The binder, a 122-residue nanobody, covered a surface formed mostly by loops on the CBM20 domain of glucan 1,4-alpha-maltotetraohydrolase from Roseateles saccharophilus. All structures and effects on binding described here were computed, and are plausible estimates rather than measurements.

Target sequence: GGEGGLVNVNFRCDNGVTQMGDSVYAVGNVSQLGNWSPASAVRLTDTSSYPTWKGSIALPDGQNVEWKCLIRNEADATLVRQWQSGGNNQVQAAAGASTSGSF

Starting binder sequence: EVQLVESGGGLVQPGGSLTLSCAASGFTVSSYHMAWYRQAPGKKRELVAGISIGGITMYMDSVKGRFTISRDNAKNSVYLQMNSLRAEDTAVYYCARSSIAFGTLEEDVDSWGQGTLVTVSS

Co-folded model of the target and the binder:
Amino acid sequence: GGEGGLVNVNFRCDNGVTQMGDSVYAVGNVSQLGNWSPASAVRLTDTSSYPTWKGSIALPDGQNVEWKCLIRNEADATLVRQWQSGGNNQVQAAAGASTSGSF
Amino acid sequence: EVQLVESGGGLVQPGGSLTLSCAASGFTVSSYHMAWYRQAPGKKRELVAGISIGGITMYMDSVKGRFTISRDNAKNSVYLQMNSLRAEDTAVYYCARSSIAFGTLEEDVDSWGQGTLVTVSS
């Protein structure tokens, strides 16, 4: 239909204070965010304003997405350090949409 | 062409000090995360210290309080001041430009220097 394809959504996680070798990831209820699996979460790679972590992730246009910020080890995906507390972040995917969470 | 040139390595006795320098060309050091890695014989290269674009610094546990990373934007250079050196600090030290603040994956390093040898005799 008219919602075919993927759109880039801007993600931000604030207060992502990490140990060396850990990164902040977005994890959520769609396959593009790993279906809540930390091992399949998407690393936020814009650390220019560390400890704020940002990234652009392609999501199905129009999709309602729930997600959380996650700190985990870069080399060993089983080493989960911290989940964002509280309720899930939410966004409806649209080109240029922005969504944020905080640790 | 991006280049990183380390200097300042050498032979030093335990308890001594060295300052390593990394002269960068082809980019502005303040626009990138910069780091020092080291590789001891028979070991993997490990992140020693990093400085983020915003100037936040981080150190591996074994060097905290002894090593200081800094940068001089006017000279386009990064430094590692190493104090209270121990035999365990013997390694080739590498300057690196990284795409990720404080990440340890070598695939996140955009450019490596040639390395400078530090030997701490025991």
């Amino acid at each position: 239909g008219g919602e075919g394809g993927l759109v880039n959504v801007n993600f931000r996680c604030d207060n992502g204070v990490t140990q060396m070798g850990d990164s902040v990831y977005a994890v959520g209820n769609v396959s593009q965010l790993g279906n809540w699996s930390p091992a399949s979460a998407v690393r936020l790679t814009d650390t220019s304003s560390y400890p704020t972590w940002k990234g652009s992730i392609a999501l199905p246009d129009g999709q309602n997405v729930e997600w959380k910020c996650l700190i985990r080890n870069e080399a060993d995906a089983t080493l989960v350090r911290q989940w964002q507390s509280g309720g899930n972040n939410q966004v409806q995917a649209a080109a240029g949409a922005s969504t944020s969470g905080s640790f | 062409e991006v280049q990183l040139v380390e200097s300042g390595g050498g032979l030093v006795q335990p308890g001594g000090s060295l300052t390593l320098s990394c002269a960068a060309s082809g980019f502005t050091v303040s626009s990138y995360h910069m780091a020092w890695y080291r590789q001891a014989p028979g070991k993997k290269r490990e992140l020693v210290a990093g400085i983020s674009i915003g100037g936040i610094t981080m150190y591996m546990d074994s060097v905290k309080g002894r090593f200081t990373i800094s940068r001089d934007n006017a000279k386009n250079s990064v430094y590692l001041q190493m104090n209270s050196l121990r035999a365990e600090d013997t390694a080739v030290y590498y300057c690196a430009r990284s795409s990720i603040a404080f990440g340890t994956l070598e695939e996140d390093v955009d450019s490596w220097g040639q390395g400078t040898l530090v030997t701490v005799s025991s």

Numbering ran sequentially along each chain. The binder's CDR1 met target T47, its CDR2 lay against target Q19, M20, S48 and Y50, and its CDR3 reached from target T47 and Y50 across to G21, R43 and E74. Each design was made from, and compared with, the best so far, called the working design. Residues below belong to the binder unless assigned to the target.

The first design was H33S/I53Y. H33 had hydrogen-bonded to the backbone and side chain of target T47, and I53 had rested on target S48. In silico, the pair lowered affinity sharply. No reliable binding pose emerged, perhaps because serine was too short to replace histidine or tyrosine too bulky for its site.

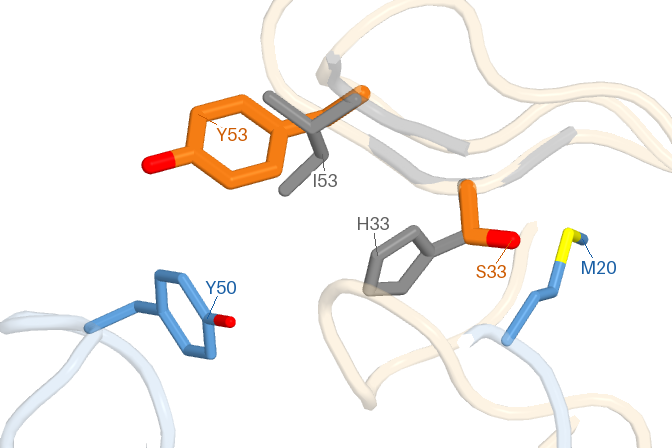
H33S/I53Y near target M20 and Y50, with the old binder overlaid on the new pose (old side chains gray, new orange, target blue). Here and below, any dashes link polar atoms that lie close in one sampled model; the text goes by what most predictions agree on, which may be fewer bonds.

G50H/A101Y changed G50, which had grazed target M20, and A101, which had touched target Y50 and made a backbone hydrogen bond to target T47. For this variant, binding was expected to decrease greatly. The binder could not be placed with confidence; either new ring may have lacked room.

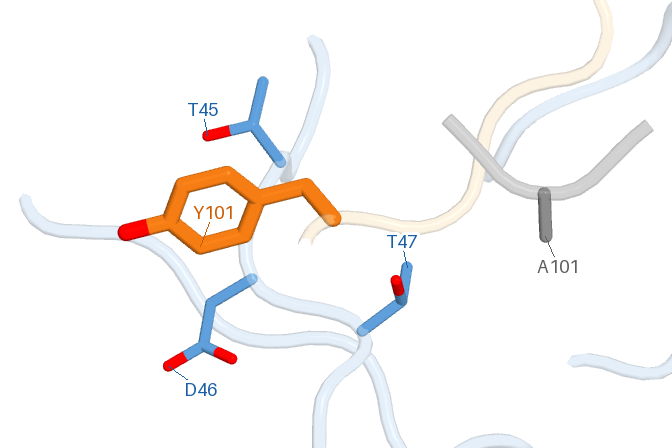
A101Y near target T45, D46 and T47, with the old binder overlaid.

F102P/T104I altered CDR3. F102 had contacted target Y50 and bonded backbone to backbone with target G21; T104 had touched target M20 and G21, its backbone bonding to target E74. Against the working design, the prediction was far worse. The pose was uncertain, possibly because proline, which restricts the backbone and lacks an amide hydrogen, disturbed the pairing with the target loop.

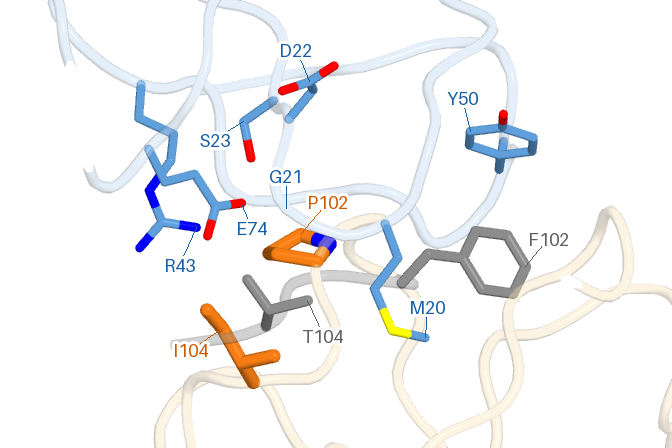
F102P/T104I with target M20, G21, Y50 and E74.

F102W/T104H put larger side chains at the same contacts with target Y50, M20, G21 and E74. When it was introduced, the modelled complex was much weaker. No dependable contacts could be assigned, and crowding was one possible cause.

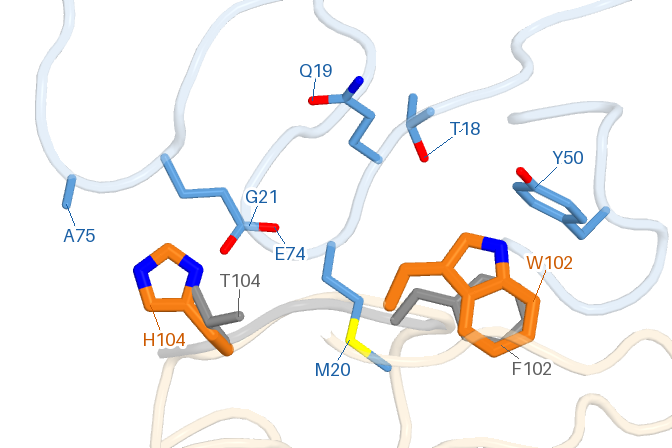
F102W/T104H with target M20, G21, Y50 and E74.

M58K/T104V replaced M58, which had lain against target Q19 and M20, and T104, beside target M20, G21 and E74. In silico, this raised affinity, and both changes were carried forward. K58 lay against target M20 and Y50, while V104 kept the contact with target G21 and the backbone bond to target E74. In addition, the S99 backbone bonded to target T47 and F102 reached target M20. Lysine's long aliphatic stem may have suited the methionine and tyrosine, and valine preserved threonine's branched shape, but their contributions could not be separated.

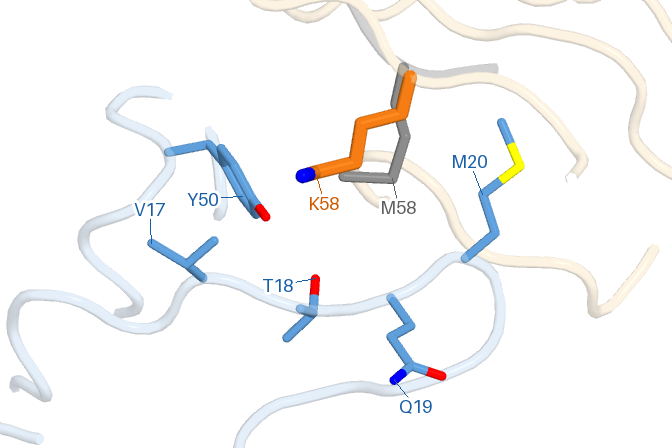
M58K with target T18, Q19, M20 and Y50.

A101Y/V104Y replaced the alanine at target T47 and Y50 and the valine at target G21 and E74. Binding was expected to fall far below that of the new working design. The pose was unresolved, as with the earlier A101Y pair, suggesting limited space beneath this loop.

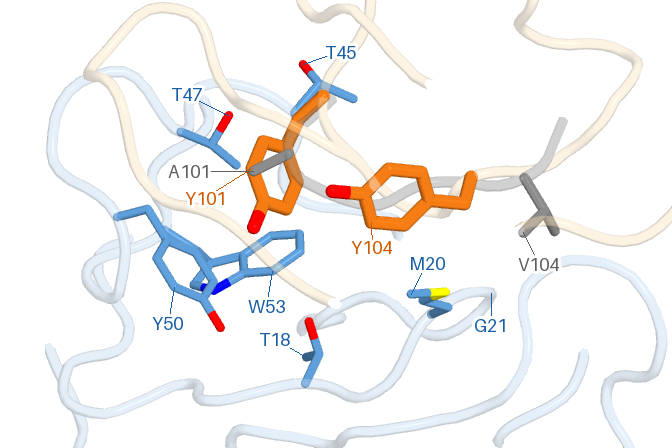
A101Y/V104Y with target M20, G21, T47 and Y50.

H33N/F102Y changed the histidine bonded to target T47 and the phenylalanine against target M20, G21 and Y50. The computed result was far worse than the working design, with no trustworthy pose. Asparagine may have missed histidine's hydrogen bonds, or the added hydroxyl may have suited a nonpolar contact poorly.

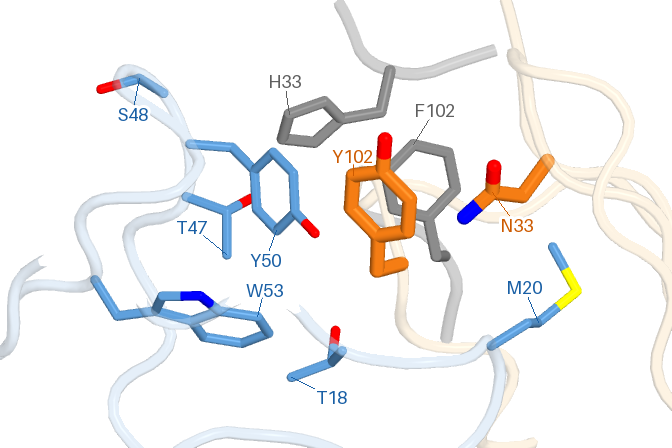
H33N/F102Y with target M20, T47, S48 and Y50.

I53S/F102Y combined the same ring change at target M20 and Y50 with shortening of the isoleucine on target S48. With these introduced, the predicted complex was much weaker. Its arrangement was again uncertain. The recurrence cast suspicion on F102Y, although lost packing at position 53 could also have mattered.

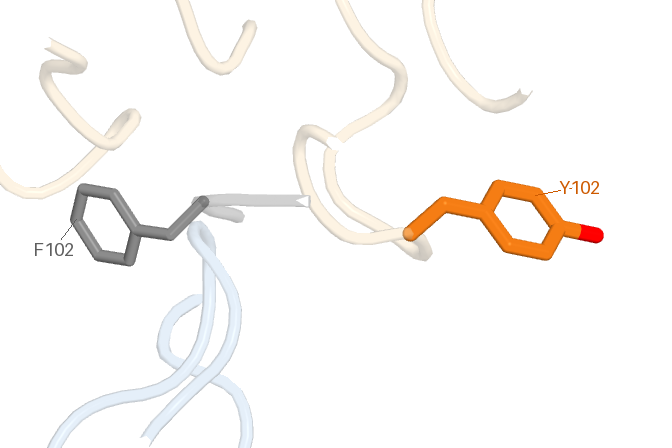
F102Y with the old binder overlaid and no target residue near enough to draw.

I100A/A101G trimmed I100, which had covered target R43, T45 and W53, and A101, at target T47 and Y50. In silico, affinity dropped steeply. No settled pose was found, plausibly because the changes removed nonpolar surface and made the loop more flexible.

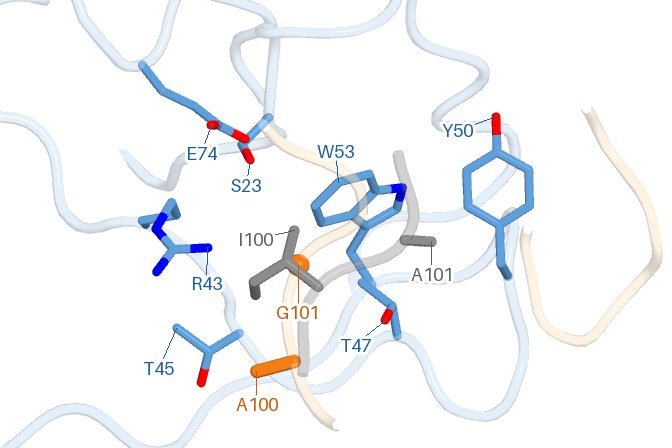
I100A/A101G with target R43, T45, T47, Y50 and W53.

I100W/L105S enlarged the residue on target R43, T45 and W53 and shortened the leucine on target E74 and A75. For this variant, a large decrease in binding was expected. The contacts could not be read reliably; tryptophan may have overfilled its site, or serine left the neighbouring one uncovered.

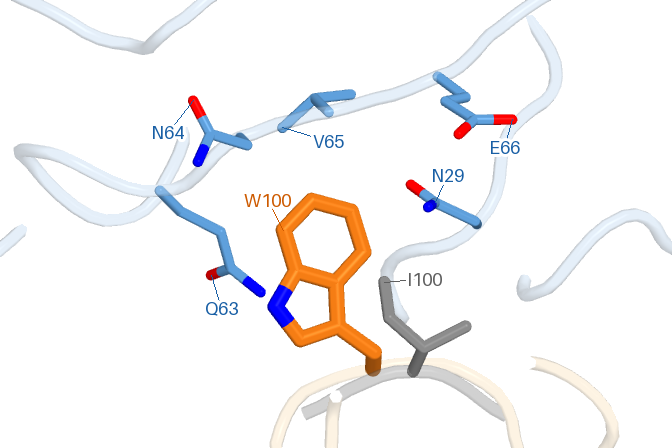
I100W near target N29, Q63, N64, V65 and E66, with the old binder overlaid.

K58S/D108W replaced K58, on target M20 and Y50, and D108, which had formed a salt bridge with target R43 while lying near the like-charged target E74. Relative to the working design, it was predicted to be far worse. The pose was doubtful. Any relief of charge repulsion was presumably outweighed by lost packing, the missing salt bridge or tryptophan's bulk.

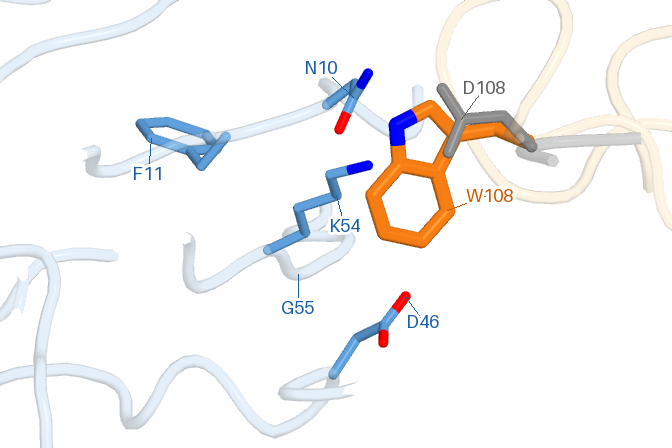
D108W near target N10, F11, D46 and K54, with the old binder overlaid.

S99N/F102M changed S99, whose backbone had bonded to target T47, and F102, at target M20, G21 and Y50. When the pair was introduced, the modelled complex weakened greatly. It had no well-defined geometry, perhaps because flexible methionine substituted poorly for a flat ring.

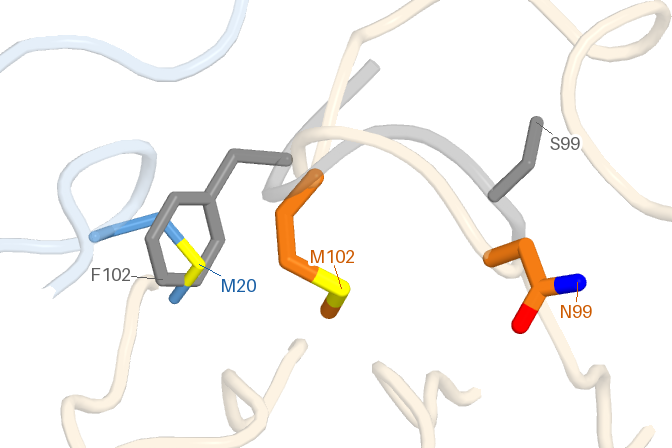
S99N/F102M near target M20, with the old binder overlaid.

G103S/V104I extended G103, which had only brushed target G21 and E74, and V104, which had touched the former and bonded through its backbone to the latter. In silico, affinity rose slightly, and this became the working design. S103 hydrogen-bonded to target E74, and I104 kept valine's contacts. The S99 bond to target T47 was lost, but D108 no longer lay close to target E74. The new bond and eased repulsion may have given a small net gain. Tolerance of I104 here also pointed to proline as the likelier problem in F102P/T104I.

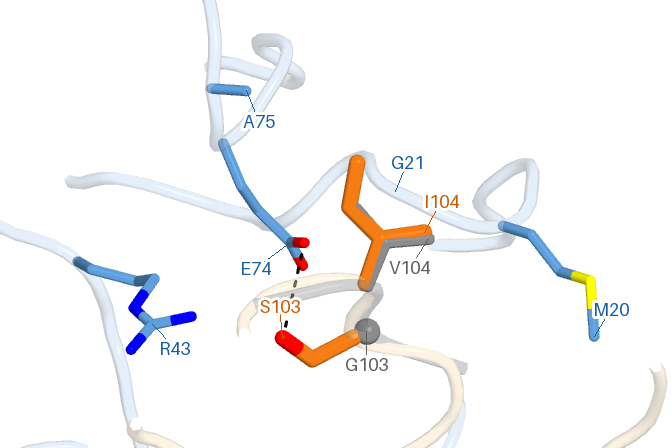
G103S/V104I with target M20, G21, R43 and E74.

I100V/L105N changed I100, by then resting on target T45 and W53, and L105, on target E74. Binding of this variant was expected to decrease. V100 touched target R43, T45 and W53, but N105 scarcely reached target R43 and E74. K58 also lost contact with target Y50, and F102 with target M20. Exchanging leucine for a polar amide may have loosened the interface, although neither change was tested alone.

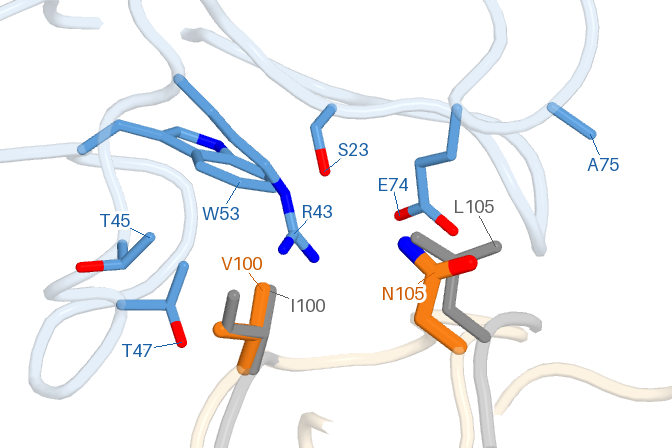
I100V/L105N with target R43, T45, W53 and E74.

I53H/F102L replaced the isoleucine on target S48 and the phenylalanine at target M20, G21 and Y50. Compared with the working design, the prediction was far worse, and no credible pose remained. Hydrophobicity alone may have been insufficient at position 102, or histidine unsuitable at 53.

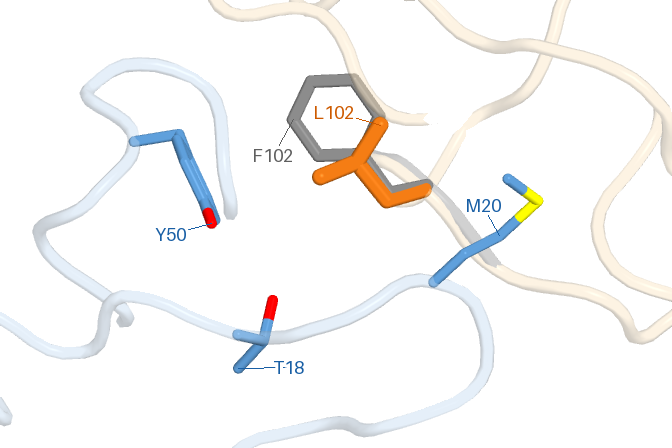
F102L with target T18, M20 and Y50.

F102N/S103H changed that same phenylalanine and the serine bonded to target E74. With both in place, the computed complex was much weaker. Its contacts were uncertain, but asparagine probably could not reproduce the ring's packing, and histidine may have crowded the loop.

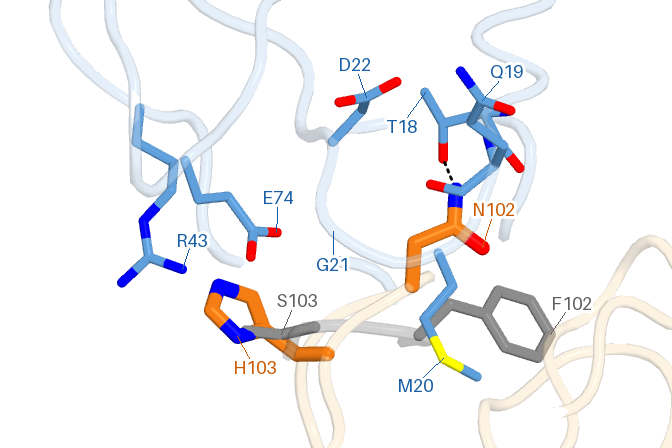
F102N/S103H with target M20, G21, R43 and E74.

Y32N/I100V changed Y32, a CDR1 residue without steady target contact, and I100, on target T45 and W53. In silico, the pair raised affinity slightly, and both changes were kept. N32 likewise made no steady contact, while V100 touched target R43 as well as T45 and W53. Valine thus appeared to fit, making L105N the likelier cause of the earlier decline. The contacts did not explain any contribution from Y32N.

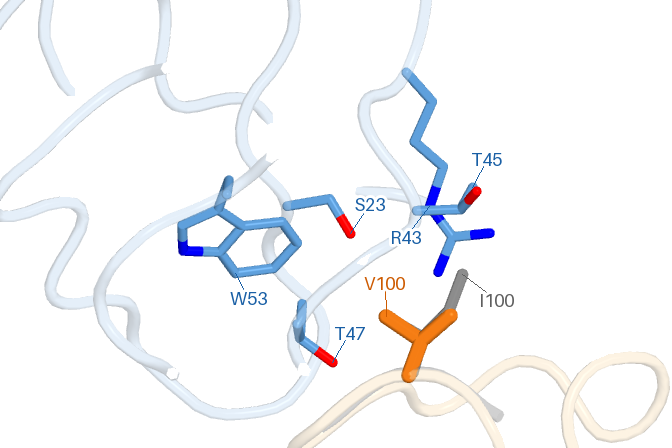
I100V with target R43, T45, T47 and W53.

This last design, Y32N/M58K/I100V/G103S/T104I relative to the start, was the best overall. Its interface was modelled with confidence, and it was predicted to bind far better than the starting nanobody.

Final binder sequence: EVQLVESGGGLVQPGGSLTLSCAASGFTVSSNHMAWYRQAPGKKRELVAGISIGGITKYMDSVKGRFTISRDNAKNSVYLQMNSLRAEDTAVYYCARSSVAFSILEEDVDSWGQGTLVTVSS

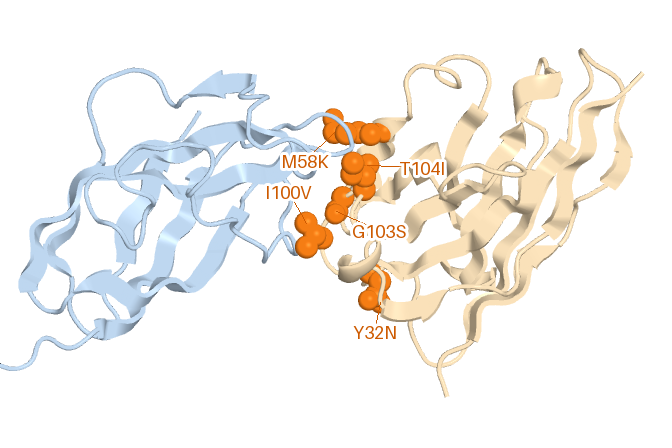
The final complex, with the target pale blue, the binder pale orange and side chains differing from the start as orange spheres.

The predictions favored a closely fitted CDR3, with backbone hydrogen bonds from A101, F102 and I104 to target T47, G21 and E74, respectively. The preferred side chains were valine or isoleucine at 100, over target R43, T45 and W53; alanine at 101; phenylalanine at 102, against target M20 and Y50; and a branched aliphatic residue at 104, on target G21. At the charged part of the site, the final model had S103 hydrogen-bonding to target R43 and E74, L105 covering target E74, and an acidic D108 paired with target R43. Outside CDR3, the favored arrangement kept H33 bonded to target T47 and nonpolar L47, I53 and I56 on target M20, S48 and Y50, respectively, while the long K58 lay along target M20 and Y50 and bonded to the backbone of target T18.

The predictions disfavored every design that replaced F102, H33, I53, A101, L105 or D108, as well as those with alanine or tryptophan at 100 or a ring at 50, 103 or 104. Because changes always came in pairs, these cautions remained inferences, best supported for F102.